User: A proline, flanked by a leucine and an alanine, marks a loop on my target, purine nucleoside phosphoramidase. I have a 74-residue helical minibinder for that site.

Target: MSSVFTQIINGKLPADIVHEDDQCIVIKDIHPQAPVHLLVIPRKPLLSLAEADDSDAALLGHLMLVARRVANDAGIGHGFRLIANNGAAAGQTVDHLHFHILGGRRYGEANL

Starting binder: GLSPAELGERLIEEIEELLPGDPDIAEVRRDFEAARAEIRTERDVATFILRLYHDADQRGKGEEALERYQRLKQ

Computed backbone of the complex, before any changes:
Amino acid sequence: MSSVFTQIINGKLPADIVHEDDQCIVIKDIHPQAPVHLLVIPRKPLLSLAEADDSDAALLGHLMLVARRVANDAGIGHGFRLIANNGAAAGQTVDHLHFHILGGRRYGEANL
Amino acid sequence: GLSPAELGERLIEEIEELLPGDPDIAEVRRDFEAARAEIRTERDVATFILRLYHDADQRGKGEEALERYQRLKQ
């Protein structure tokens, strides 16, 4: 069965979509870990960052710039974390590349 | 057709039937009831629908939950 993100992208499941373009979507996380918690999700169903290859460079660059844009739109451009969890040991639970954007709270170095 | 709030209520009922007594589903119902008066659009209910799908999928009922949602959406 395809990932929950593919189901959302194909219109089979709903989501709170805050940005959409021909390469990606950005949705609110259903279990937010911060006052702002967004997911940047490529339409291309790469399993993880580790599975990307050099030809994905333009896509990955676009995702980073989208992350900047949506963080600014959400009012956290002054301070946010961008996290990619690669693999189950790092907490990846959906086998579809996605980046977490977290902000709206204060973070210290101890939270790494 | 169903309003967004009615869609949310109907799907909660369907998933409660699939997963009787499930504590995560009970939490969704509590949060849904607390927010019910503010649910006006499909965007407002989307998080609840996706939480229901996620919880069902973790119990091996993802395909059943998706099918029930799609049927109610029609």

How do they meet?

Model: The binder's third and fourth helices cover the target's K12 to I17 loop, which holds that proline, P14. They also reach the target's M1, helical V4 and I8, and I30 in another loop. All structures and binding changes here are computed, and none is confirmed by measurement.

User: Binder Y53, in helix 3, rests against the target's V4 and L13. What is the prediction for Y53→R?

Model: Complex formation is predicted to be strongly disfavoured. Arginine still touches L13 and hydrogen-bonds to target Q7, but leaves V4. Binder L66 picks up Q7, while binder H54 loses target I30. A flexible, charged chain probably covers this nonpolar patch less well than a broad ring.

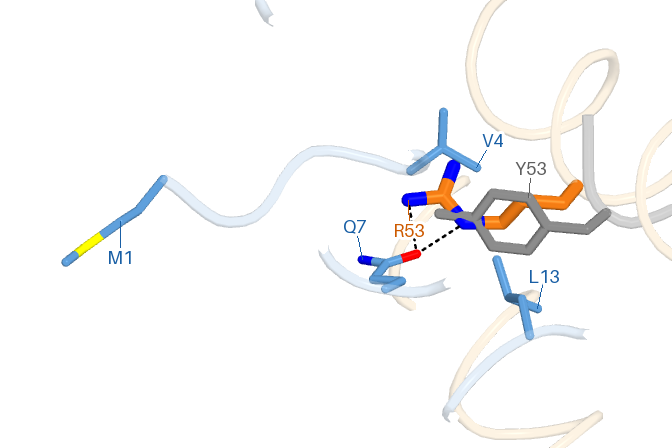
Y53→R near target M1, V4, Q7 and L13, with the old side chain gray, the new one orange and target residues blue. Only one of the repeated predictions is pictured each time, with dashes for its possible hydrogen bonds; the text follows the consensus of the predictions, so the two can differ.

User: Binder Y69, in helix 4, lies on target L13 and P14. My colleague expects Y69→H to weaken binding. Do the predictions agree?

Model: Yes, predicted binding is far weaker. The histidine cannot be placed with confidence, so its contacts are unknown. Its smaller, more polar ring may be a poor cover for leucine and proline.

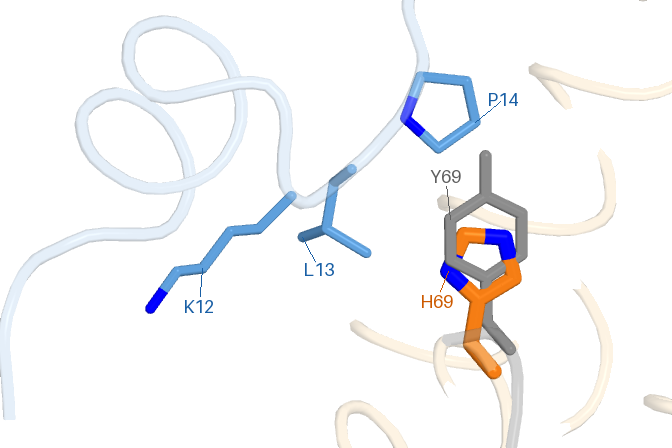
Y69→H beside target K12, L13 and P14.

User: Binder H54, in helix 3, touches target I30. Does H54→V cost any predicted binding?

Model: No, it gains predicted binding, and this design becomes the current lead. Valine keeps the I30 contact, although binder T47 slips away from that residue. A compact hydrocarbon side chain plausibly suits isoleucine better than a polar ring does.

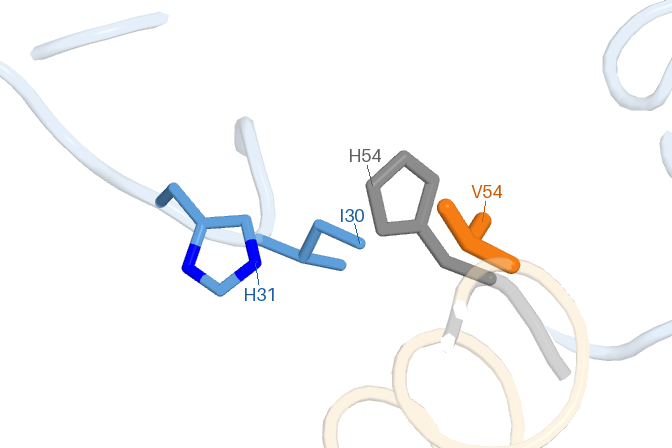
H54→V beside target I30 and H31.

User: In the current lead, binder R51 on helix 3 lies against target I30 and H31. Predict the effect of R51→F.

Model: The complex is predicted to be much less favoured. Phenylalanine touches both residues too, and binder T47 regains I30, so the contacts do not explain the drop. Arginine's charge or flexibility may matter here.

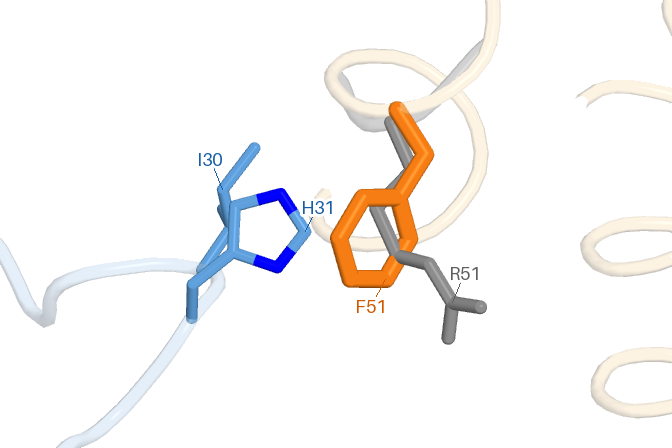
R51→F beside target I30 and H31.

User: Binder E17, in helix 1, has no stable contact with the target. Is my colleague right to expect poorer binding from E17→A?

Model: No, predicted binding is comparable. Alanine makes no lasting contact either, so the interface probably has little use for this charge. The current lead keeps E17.

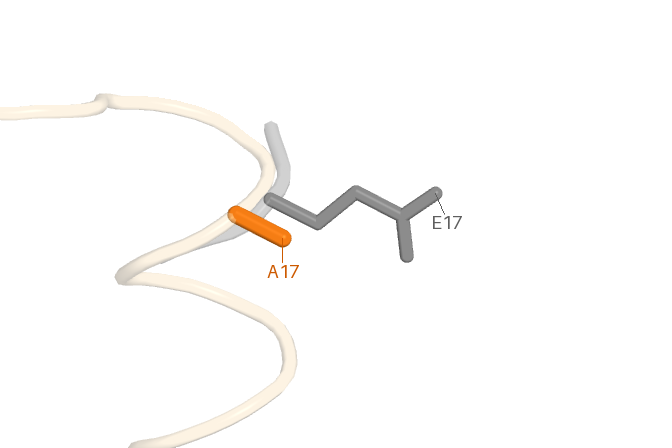
E17→A, with no target residue near enough to draw.

User: Binder T47, in helix 3, only grazes target I30. Is there a predicted cost to T47→S?

Model: No, modelled binding holds about level. Serine brushes I30 just as lightly, suggesting that threonine's extra methyl group contributes little. With no gain, T47 stays.

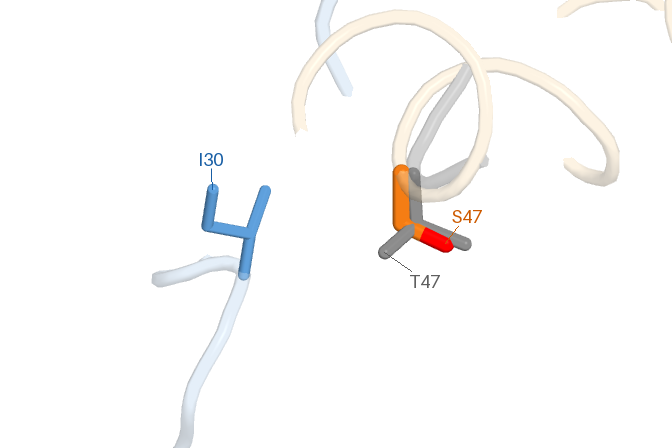
T47→S beside target I30.

User: Binder E38, in helix 2, makes no persistent target contact. What should E38→R do to complex formation?

Model: It is predicted to leave it essentially unaffected. Arginine finds no steady partner on the target, and the reversed charge is probably too remote to matter. The mutation is not kept.

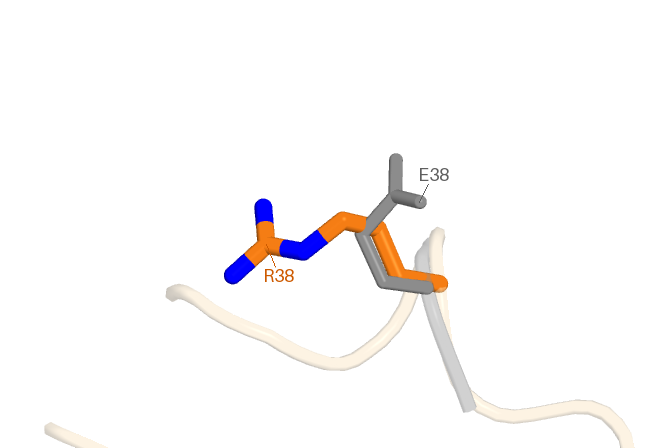
E38→R, with no target residue within drawing range.

User: Back to binder Y69, on target L13 and P14. My colleague thinks Y69→I will be predicted to bind more poorly than the current lead. True?

Model: Yes, your colleague matches the prediction. Isoleucine keeps L13 but loses P14, and gains elsewhere, binder T47 on target I30 and binder E63 on target M1, do not compensate. Being hydrophobic seems insufficient without the breadth to span both residues.

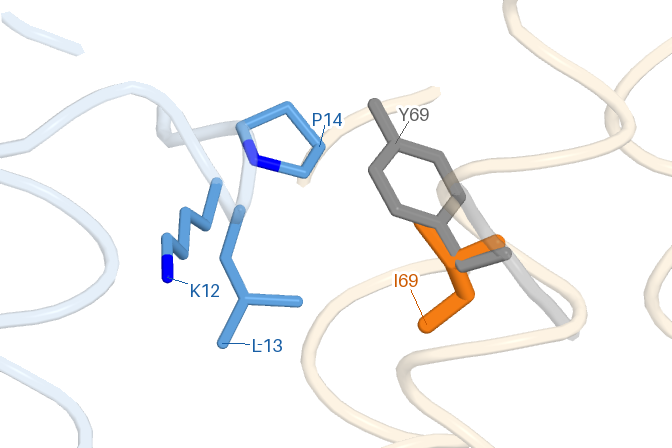
Y69→I beside target K12, L13 and P14.

User: Binder Y53 still bridges target V4 and L13. Would Y53→L sacrifice any predicted binding?

Model: Yes, a great deal is predicted to be lost. Leucine touches only L13. Binder L50, R51 and L66 also lose target P14, H31 and K12, respectively. Tyrosine's reach to V4 may help seat the whole binder.

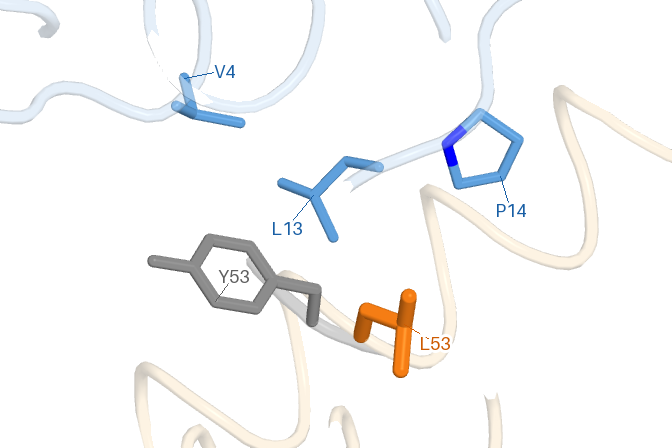
Y53→L near target V4, L13 and P14.

User: What is predicted for R51→E, replacing the binder arginine that lies on target I30 and H31?

Model: Complex formation is predicted to be disfavoured. Glutamate touches and hydrogen-bonds to H31 but gives up I30, which binder T47 now contacts. Both glutamate and phenylalanine fall short, so arginine's combination of length and positive charge may be what suits this spot.

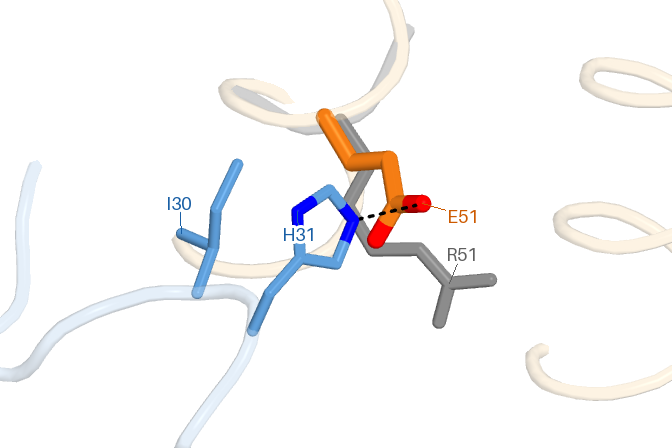
R51→E beside target I30 and H31.

User: Binder L66, in helix 4, meets target K12 and L13. Does L66→V lower predicted binding, as my colleague suspects?

Model: No, the predictions are similar. Valine keeps L13 and drops K12, while binder T47 gains target I30. A smaller nonpolar residue seems adequate here, but the current lead retains L66.

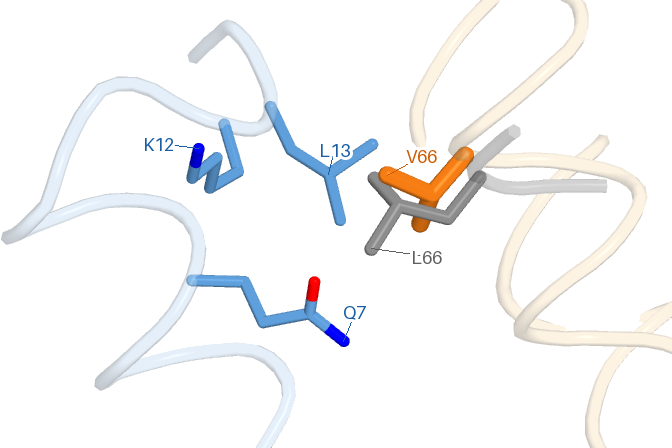
L66→V near target Q7, K12 and L13.

User: Binder L11, in helix 1, has no steady hold on the target. Do we give up any predicted binding with L11→Y?

Model: No, predicted binding improves, and the current lead now carries L11→Y + H54→V. Tyrosine has no steady target contact either, so the contacts offer no explanation. An effect on how the binder's own helices pack is possible, but speculative.

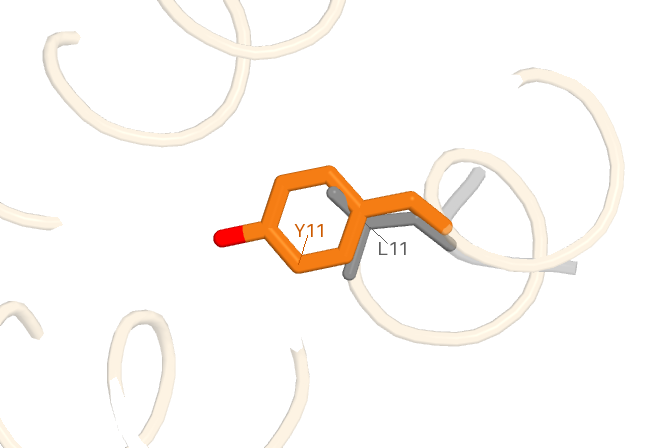
L11→Y, with no target residue close enough to show.

User: Binder V54 sits against target I30. Predict how V54→L affects the complex.

Model: The complex is predicted to be less favoured. Leucine touches target V4 instead of I30, and binder R51 loses I30 as well. Since valine does better than both histidine and leucine, this position probably needs compactness as well as nonpolar character.

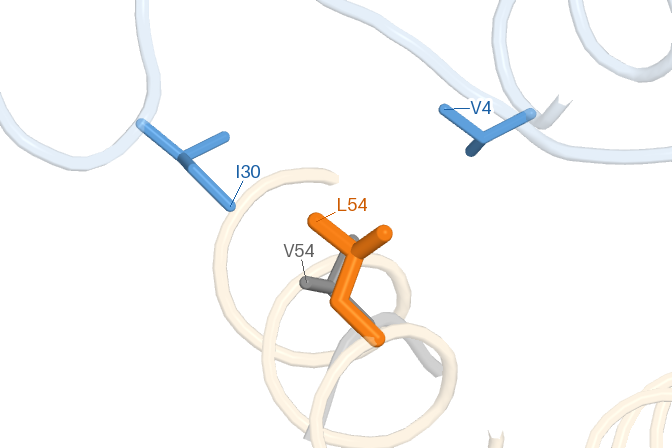
V54→L near target V4 and I30.

User: With Y11 in place, binder Y53 still touches target V4 and L13. My colleague expects Y53→L to weaken this lead's binding. Is that the prediction?

Model: Yes, and by a wide margin. Leucine keeps L13 but trades V4 for target M1. Binder D57 and L66 also meet M1, and binder E63 hydrogen-bonds to its backbone, while binder V54 loses target I30 and L66 loses target K12. Contacts with a probably mobile chain end seem a poor substitute. Each replacement of Y53 so far has lost V4.

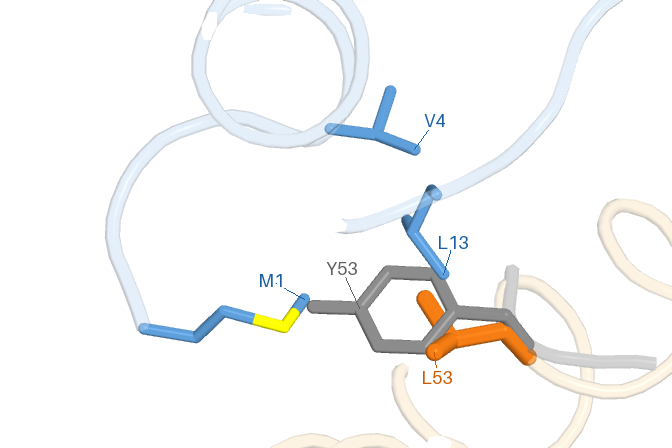
Y53→L near target M1, V4 and L13.

User: Does Y69→R carry a predicted cost, where the binder's tyrosine covers target L13 and P14?

Model: Yes, predicted binding falls sharply. Arginine keeps P14 but loses L13. Binder Q70 loses both its packing against target K12 and its hydrogen bond to that backbone, although binder T47 gains target I30. Taken with histidine and isoleucine, this suggests that the loop favours a large, mostly nonpolar ring.

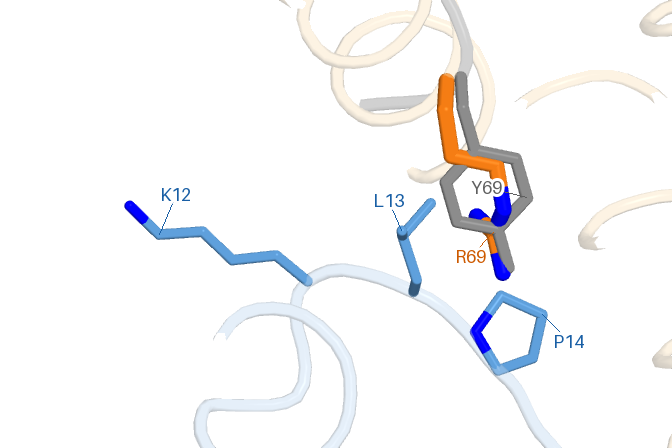
Y69→R beside target K12, L13 and P14.

User: Binder E27, in helix 2, lacks any steady target contact. What is the forecast for E27→R?

Model: Complex formation is predicted to be about the same. Arginine does not settle on the target either, which probably explains the indifference. Binder E42 gains a contact with target P14, to no evident benefit, and E27 stays.

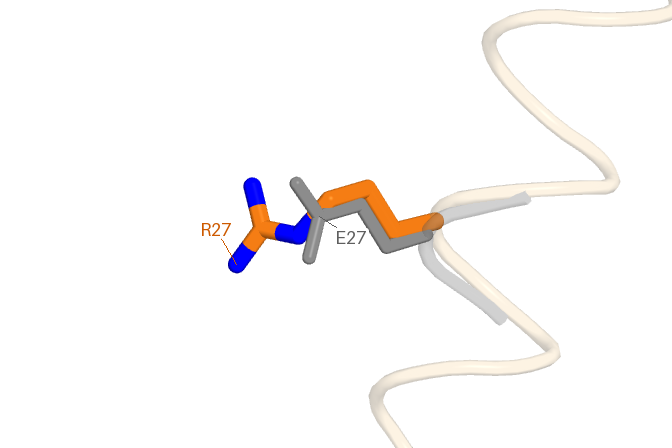
E27→R, with no target residue near enough to appear.

User: Which design is best overall?

Model: The one with L11→Y + H54→V. It is predicted to bind far better than the starting binder, and its interface is modelled with confidence.

Final binder: GLSPAELGERYIEEIEELLPGDPDIAEVRRDFEAARAEIRTERDVATFILRLYVDADQRGKGEEALERYQRLKQ

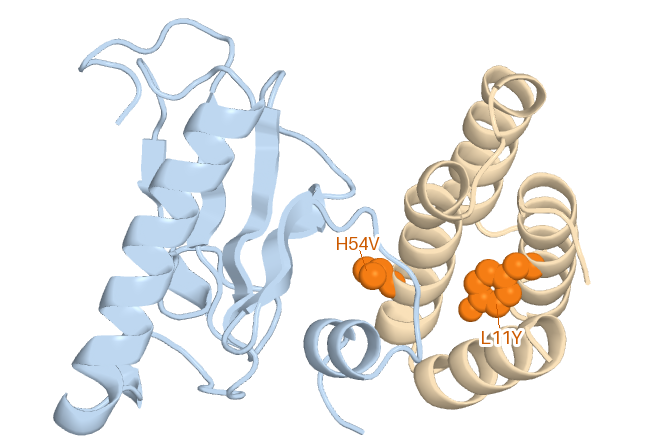
The final complex, with the target pale blue, the binder pale orange and the side chains that differ from the start as orange spheres.

User: What does this target want from a binder?

Model: The predictions favour broad nonpolar cover around its L13 and P14. That means tyrosine at binder position 53, spanning target V4 and L13, and at 69, spanning L13 and P14. Near target I30, they favour a compact valine at binder 54 and arginine at 51, which also reaches target H31. Tyrosine is preferred to leucine at binder 11, for reasons that remain unclear.

Other binder contacts are present but untested by mutation. L50 lies across target I8, L13, P14, A15 and I30, with A46 and I49 also on P14, and E63 touches target M1. R43 forms a salt bridge with target D16 and hydrogen-bonds to the backbone of target I17, while Q70 bonds to the backbone of target K12.

The binder tolerates serine at 47, valine at 66 and the charge changes tried at 17, 27 and 38. The predictions argue against smaller or charged replacements for Y53 and Y69, phenylalanine or glutamate at 51, and histidine or leucine at 54. They also caution against trading established nonpolar packing for a new hydrogen bond.